The target was the YgiT-type zinc finger domain-containing protein from Eubacteriales.

Target sequence (residues unprefixed): MCMYCKNDKYKESTTTHVVNYKNCIIVVKNVPCLECEQCGEKYYSDAVVEKLERIVESVKKLMQEIAVVDYAMTA

Starting antibody Fv (heavy chain H:, light chain L:, each numbered sequentially): VH: QVQLQESGAGLVKPSETLSLTCGVAGGSVSFRTWSWIRQPPGKGLEWIGEINFFGNTNYNPSLKSRVTISVDTSKSQFSLKLSSVTAADTAVYYCARRLSAGPGGRGLGYWGQGTLVTVSS VL: DIQMTQSPSILSASVGDRVTITCRASQSVSHYLAWYQQKPGKAPTLVIYDASTLQSGVPSRFSGTESGTEFTLTISSLQPDDFATYYCQQHYSLPWTFGQGTKLEIK

A model of the two together, with the target as the first chain:
């Protein structure tokens, strides 16, 4: 159930997530999410969050000013 | 393992702004909902507010005009500012994270150790 | 705001006792209720979420039940480590409100 509007129907969707870290901008494309059909609020599963954390940590090591990566990359 | 640690001044003068930071280790601050809770000495728990990973905030209406919660992704921290404090704001302040990221609003699975903030002249 | 009312405020019991603590919501919160344990000088720890689901690492002597707007935390055989203050909290409607607490004391 959506925490904000209490609707229980979601659609599977994707989103682009941007992380600002010191001198680096990391853009992760095609991140899976659930979107509340009533209010549009988006949610990540715990599995998606864990993978996002791994992706961001590996990309930080490259020390690039900007990085654009796809969620499907092997982290 | 996610670990949370509150920090900030333990003494604040009346009418000034209480400012606390929660350091986040063992996980990213960018992908979760982060909460602040307080407990006056010898009293119960009060939810102050939360911020989600899109930057959307929800505050307790009893405090909302005085509360600001924010995230600093570069420092892996999130923070609380409570303006115009009085003696009634003396409490142990906790930072916390929800047990899971998904919908459903489950309980607070991860807590910092707490820090006492005293409001006194 | 949804008010959460706990009873009793203080409960005295002995090791080995079966104890129950109740929490009543002022309106429906569905199953969106959590129980926390707090020892003096420590942060709360999550015991039960979703009214009846035991958090990982919590002993099986703890259980939670619900009936309408009334929620119960039960400890089937009280151990020394269980003497603490217990709080319920609803996660159904903003703001997320806590009960006032139940102190479980050694008799």

All structures and binding effects here were model predictions, and experiments might show otherwise.

The first trial was H:Asn58His in CDR-H2, where the asparagine only grazed the target's Tyr4. This variant was expected to bind more strongly than the starting design, and it became the parent, the design on which further swaps were made. The histidine lay against Tyr4, probably because its ring offered the tyrosine a broader surface than an amide did. Elsewhere, H:Ser30 met Val19, while H:Arg106 reached Met3 and took over from H:Gly104 in hydrogen bonding to the Met1 backbone.

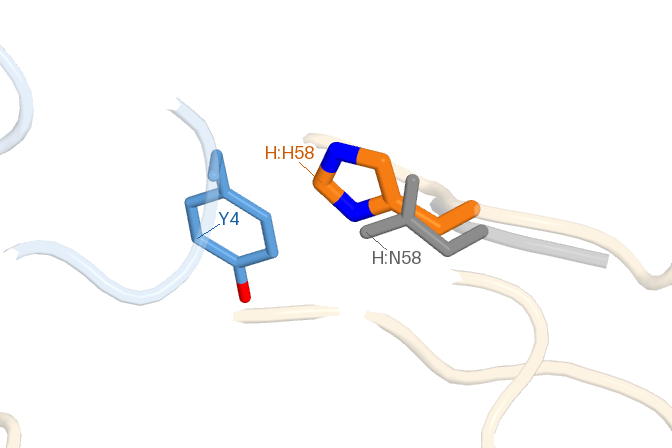
H:Asn58His beside Tyr4, with the old side chain in gray, the new one in orange and the target in blue. The close-ups each come from a single predicted structure, whose polar contacts are dashed; the text goes by what most predictions agree on, which may be fewer bonds.

H:Ser28Arg changed a CDR-H1 serine that rested on Glu53 and hydrogen bonded to it through its own backbone. Given this swap, the binder was judged likely to bind no differently, so the parent stayed. The arginine kept those contacts and added a salt bridge to Glu57, but it also came close to Lys60. Attraction and repulsion may have cancelled on this patch of mixed charge.

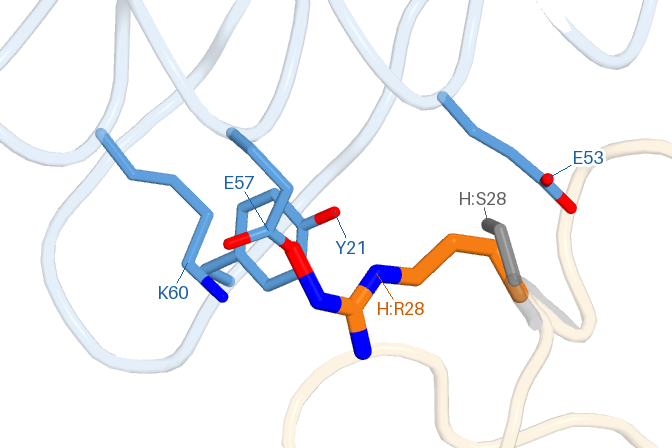
H:Ser28Arg with the target's Tyr21, Glu53, Glu57 and Lys60.

H:Asn56Gly removed a CDR-H2 side chain that brushed Glu41. The model estimated that binding did not change, and the swap was set aside. Glycine made no lasting contact with the target, which suggested that the asparagine's light touch had been worth little.

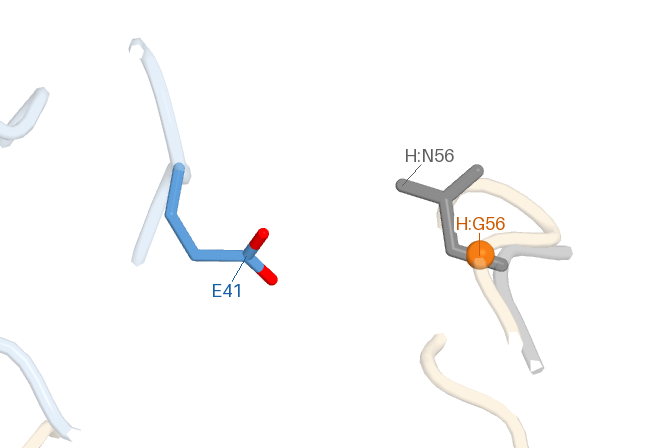
H:Asn56Gly near the target's Glu41.

H:Phe53Pro, also in CDR-H2, replaced a ring that lay against His17, Tyr43 and Tyr44. In predicted binding it was an improvement over the parent, and it was carried forward. Proline touched only Tyr44, but H:Phe54 now reached Tyr43 and H:Ser30 gained a hydrogen bond to His17. H:Arg106 let go of Met1 and Met3, and H:Ser28 no longer rested on Glu53. A small residue that restricts the backbone may have seated the loop better than the bulky ring had, despite covering less of the target.

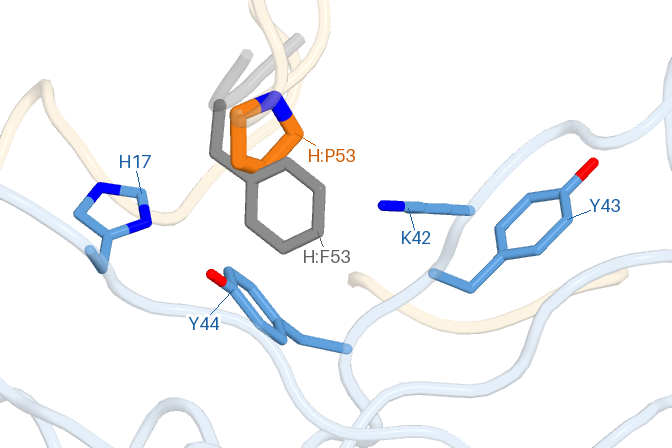
H:Phe53Pro with the target's His17, Lys42, Tyr43 and Tyr44.

H:Asn56Asp put an acid in place of the asparagine at the edge of Glu41. The variant was predicted to keep the parent's affinity and was not adopted. The aspartate sat near the like charge of Glu41. Elsewhere, L:Tyr32 gained a hydrogen bond to the Met1 backbone, while the H:Ser30 bond to His17 and the L:Leu94 contact with Tyr4 were lost. As with glycine, the position seemed too loosely engaged to matter much.

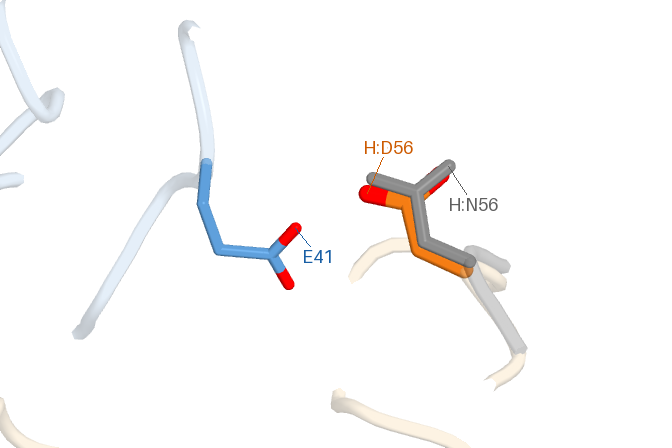
H:Asn56Asp near the target's Glu41.

H:Phe54Leu altered the CDR-H2 ring that spanned Lys42, Tyr43 and Tyr44. Binding was expected to be far weaker than the parent's, so phenylalanine stayed. Leucine held on to Lys42 alone; H:Ser30 also lost a hydrogen bond to His17, while H:Ser28 settled back on Glu53. Hydrophobicity was apparently not enough here, perhaps because a branched side chain could not lie along the tyrosines as a flat ring did.

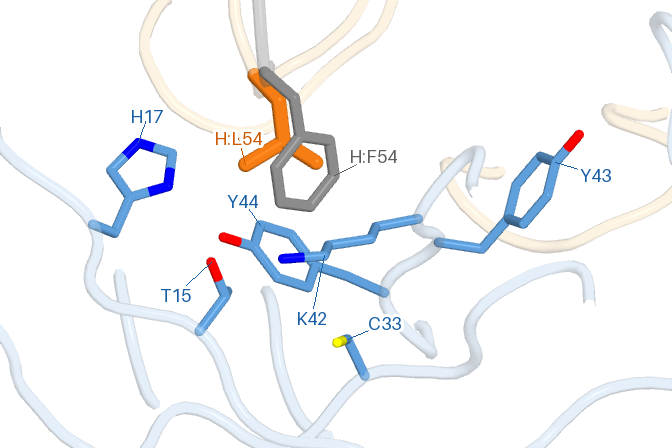
H:Phe54Leu among target residues including His17, Lys42, Tyr43 and Tyr44.

H:Phe54Gly took the same ring away from Lys42, Tyr43 and Tyr44 and left no side chain. The model indicated that this binder would likely bind worse, and the parent was retained. Glycine had no stable contact, and H:Ser30 lost its hydrogen bonds to His17. New bonds from H:Asn52 to Tyr4 and from H:Ala101 to the Tyr44 backbone apparently could not make up for the ring. The contacts did not establish why glycine cost less than leucine.

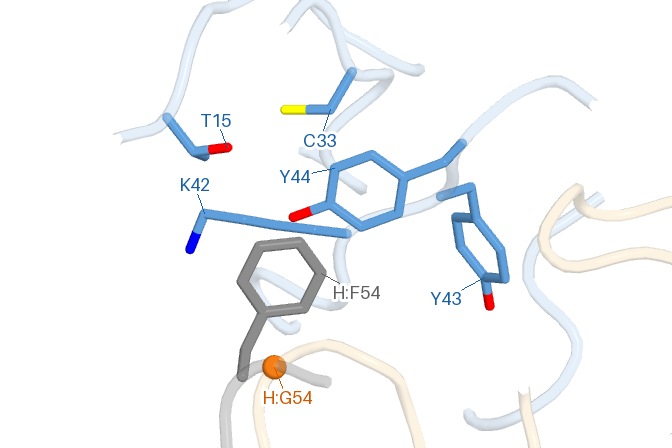
H:Phe54Gly among target residues including Lys42, Tyr43 and Tyr44.

H:Ser30Asp changed a CDR-H1 serine that leaned on Val19 and hydrogen bonded to His17 through both backbone and side chain. The model estimated no change in binding, leaving the parent in place. Aspartate kept the Val19 contact but lost the bonds to His17, and H:Ser28 again rested on Glu53. Those bonds probably contributed little on balance, as often happens when polar groups can bond to water instead.

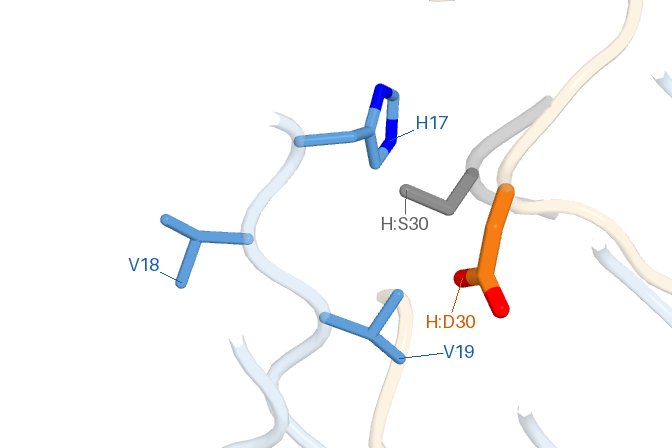
H:Ser30Asp with the target's His17, Val18 and Val19.

L:Leu94Trp enlarged a CDR-L3 residue that sat against Tyr4. In computed binding this was a step backward from the parent, and it was dropped. Tryptophan touched both Met3 and Tyr4, but Tyr4 lost its hydrogen bond with H:Glu50 and its contact with L:Trp96. H:Ser30 also lost a bond to His17. The larger ring may have crowded a site where the two antibody chains already fitted around Tyr4.

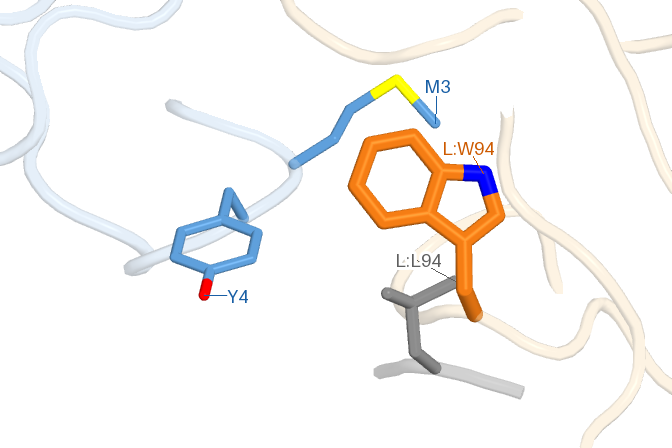
L:Leu94Trp beside the target's Met3 and Tyr4.

H:Gly102Ile added a branched side chain in CDR-H3, where glycine made a backbone-to-backbone hydrogen bond with Tyr44. The variant was predicted to retain the parent's affinity and was not taken up. Isoleucine only skimmed Tyr44 and Asp46, and the backbone bond disappeared, along with the H:Asn52 bond to Glu41 and the L:Trp96 contact with Tyr4. The contacts left it unclear why these losses were tolerated.

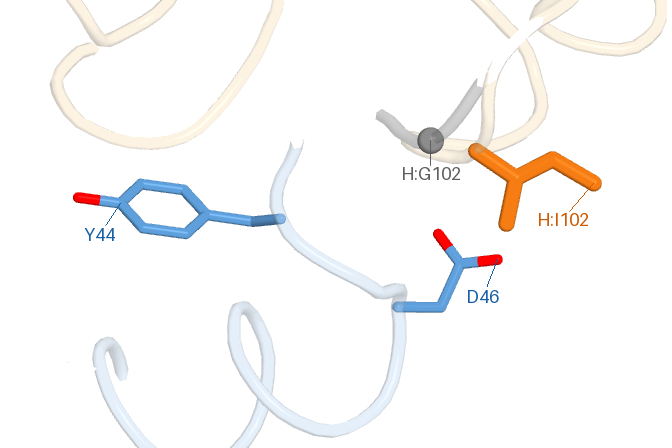
H:Gly102Ile with the target's Tyr44 and Asp46.

H:Ala101Ser added a hydroxyl to the neighboring CDR-H3 residue, whose backbone hydrogen bonded to Asp46. Binding was expected to be on par with the parent's, and alanine remained. Serine lost that bond and made only glancing contact with Tyr43, Tyr44, Asp46 and Val49. The hydroxyl found no steady partner, though the diffuse contact may have offset the loss.

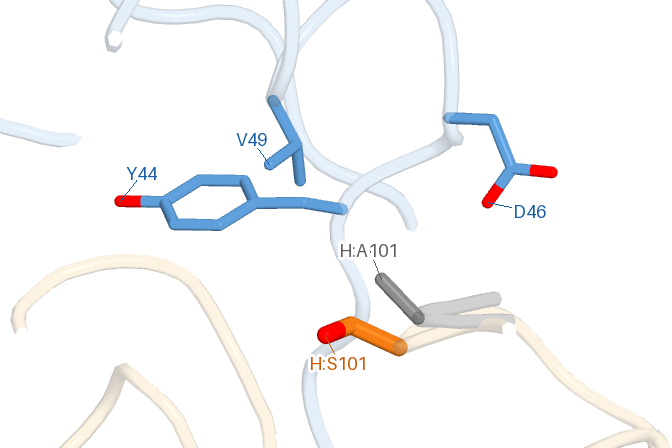
H:Ala101Ser with the target's Tyr44, Asp46 and Val49.

H:Gly104Asp placed an acid at a CDR-H3 position that lightly touched Met1 and Met3. With this swap the binder was predicted to bind better, and it became the new parent. The aspartate itself merely grazed Met1. H:Arg106, however, regained its bond to the Met1 backbone and its contact with Met3, while H:Ser28 returned to Glu53 and H:Phe54 left Tyr43. The benefit was probably indirect, with the replacement of a flexible glycine favoring a loop shape suited to the target's N-terminus.

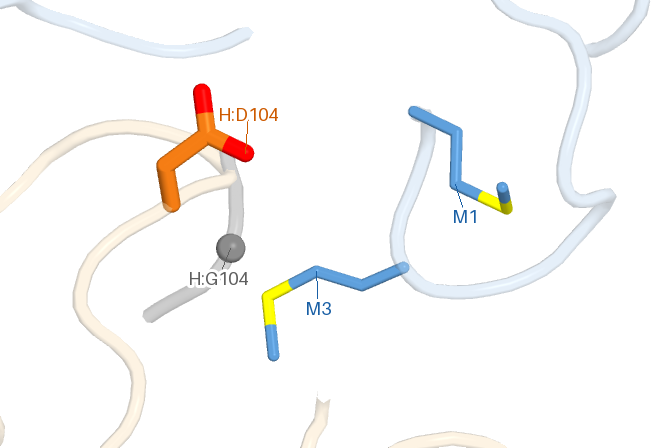
H:Gly104Asp near the target's Met1 and Met3.

H:Gly102Thr revisited the glycine whose backbone bonded to Tyr44. The model estimated that binding was unchanged, so the parent stood. Threonine gave up that bond and lay against Ser45, while H:Ala101 eased away from Asp46 and L:Tyr32 lost its bond to Met1. Together with the isoleucine trial, this suggested that the position had room for a side chain and that its backbone bond was dispensable.

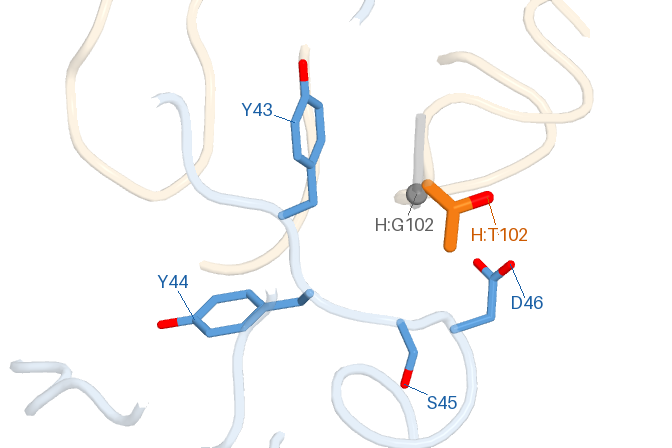
H:Gly102Thr with the target's Tyr43, Tyr44, Ser45 and Asp46.

H:Arg98Ile replaced an arginine at the base of CDR-H3 that rested against Met3. In predicted binding it was neither a gain nor a loss, and arginine was kept. The shorter isoleucine scarcely reached Met3, so neither close contact nor positive charge appeared essential at this position.

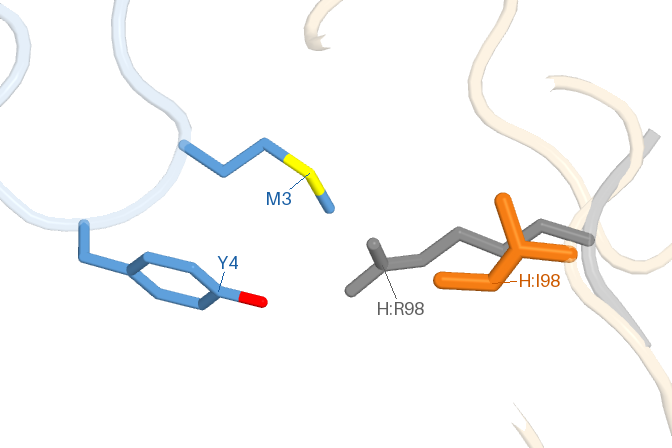
H:Arg98Ile near the target's Met3 and Tyr4.

H:Pro53Phe put phenylalanine back in CDR-H2, where the parent's proline touched Tyr44. The variant was predicted to lose a great deal of affinity, and proline stayed. The ring again contacted His17, Tyr43 and Tyr44, while H:Ser30 lost a bond to His17 and H:Ala101 its close fit with Asp46. Both losses had been tolerated in other trials, so the likelier cause was the effect of this residue on loop shape. The swap favored proline in both directions, even though phenylalanine touched more of the target.

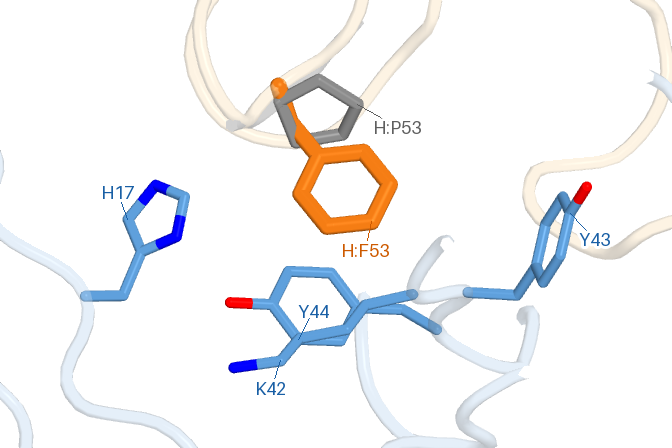
H:Pro53Phe with the target's His17, Lys42, Tyr43 and Tyr44.

H:His58Tyr exchanged the CDR-H2 ring lying on Tyr4 for a larger one. Binding was expected to match the parent's, and histidine was retained. Tyrosine kept the Tyr4 contact, and both it and H:Asn56 hydrogen bonded to Glu41. H:Ala101 met Ser45, but H:Arg106 released Met1 and Met3, and L:Tyr32 lost its bond to Met1. Either ring seemed able to serve Tyr4, with the other changes roughly balancing.

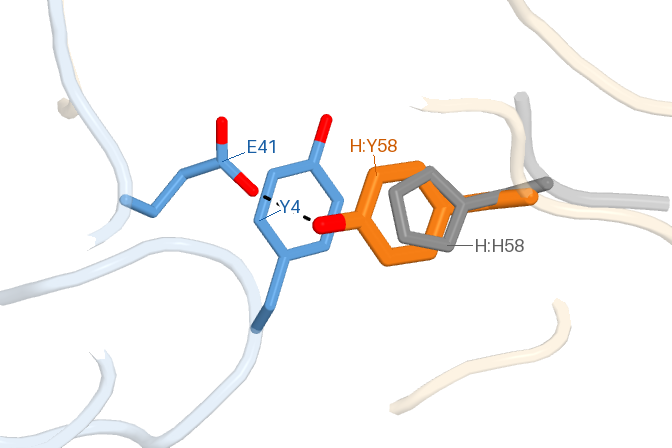
H:His58Tyr with the target's Tyr4 and Glu41.

L:Ser93Thr added a methyl group to a CDR-L3 serine that hydrogen bonded to Lys6. According to the model, this binder would likely bind no differently, so the parent was unchanged. Threonine made no persistent contact. H:Phe54 regained Tyr43, while the H:Arg106 contacts and the L:Tyr32 bond to Met1 again lapsed. A hydrogen bond to a flexible lysine was plausibly worth little.

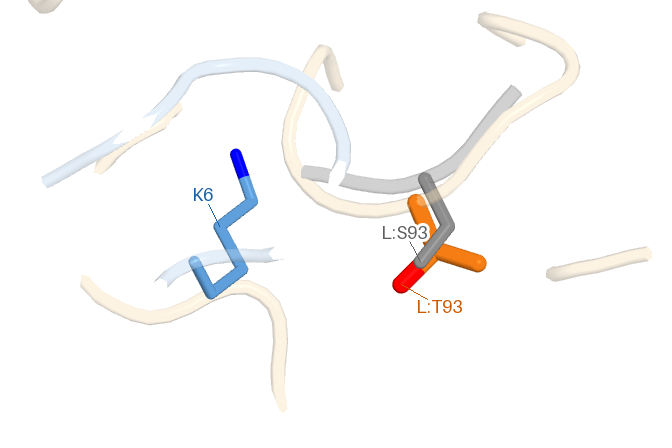
L:Ser93Thr near the target's Lys6.

H:Pro103Tyr changed the CDR-H3 proline that nestled against Tyr10 and Tyr43. The model estimated no effect on binding, and the swap was not carried forward. Tyrosine kept both contacts and extended to Leu34, and H:Phe54 reached Tyr43. The added surface may have been offset by the loss of the H:Arg106 contacts and the L:Tyr32 bond to Met1, or by a less rigid loop.

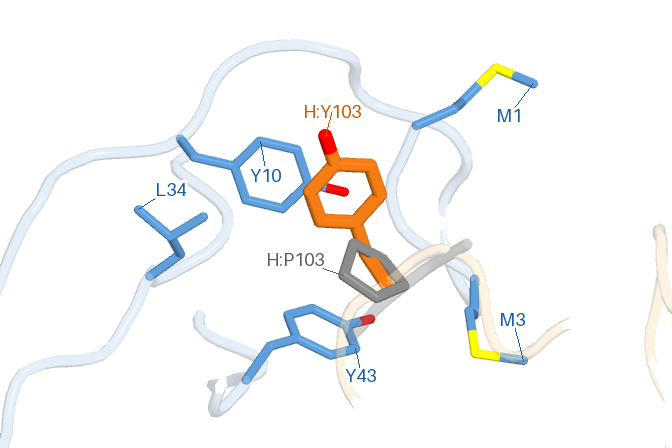
H:Pro103Tyr among target residues including Tyr10, Leu34 and Tyr43.

The best design overall carried H:Asn58His, H:Phe53Pro and H:Gly104Asp, and it was predicted to bind far better than the starting design, with a confidently modelled interface.

Final sequence: VH: QVQLQESGAGLVKPSETLSLTCGVAGGSVSFRTWSWIRQPPGKGLEWIGEINPFGNTHYNPSLKSRVTISVDTSKSQFSLKLSSVTAADTAVYYCARRLSAGPDGRGLGYWGQGTLVTVSS VL: DIQMTQSPSILSASVGDRVTITCRASQSVSHYLAWYQQKPGKAPTLVIYDASTLQSGVPSRFSGTESGTEFTLTISSLQPDDFATYYCQQHYSLPWTFGQGTKLEIK

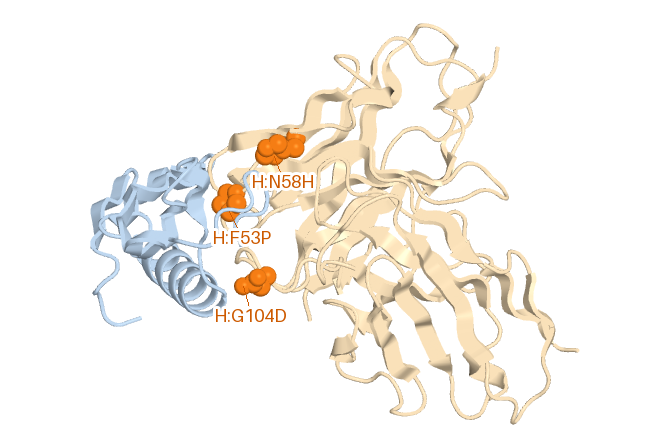
The whole final complex, with the target in pale blue, the binder in pale orange and the side chains of H:His58, H:Pro53 and H:Asp104 as orange spheres.

The predictions were most sensitive to CDR-H2, where it met the target from Lys42 to Tyr44. They favored a compact proline at H:53 beside an aromatic ring at H:54. Around Tyr4 they favored a ring at H:58, either histidine or tyrosine, and leucine over tryptophan at L:94, which left H:Glu50 and L:Trp96 in contact. In CDR-H3 they preferred aspartate to glycine at H:104, probably for its effect on the loop.

Other parts of the modelled interface were never varied, so their importance could only be inferred from the structure. H:Phe31 covered a largely hydrophobic patch formed by His17, Val19, Val49, Leu52, Glu53 and Val56. H:Arg32 formed a salt bridge with Asp46, and the framework residues H:Thr73 and H:Ser74 lay along Val19 to Lys22.

The predictions argued against phenylalanine at H:53, losing the ring at H:54 and adding bulk at L:94. They were indifferent to the swaps tried at H:28, H:30, H:56, H:98, H:101 to H:103 and L:93, even when polar contacts were made or broken. Overall they favored well-placed rings against the target's tyrosines, apparently supported by suitable loop shapes, and gave no reliable reward for simply touching more of the target.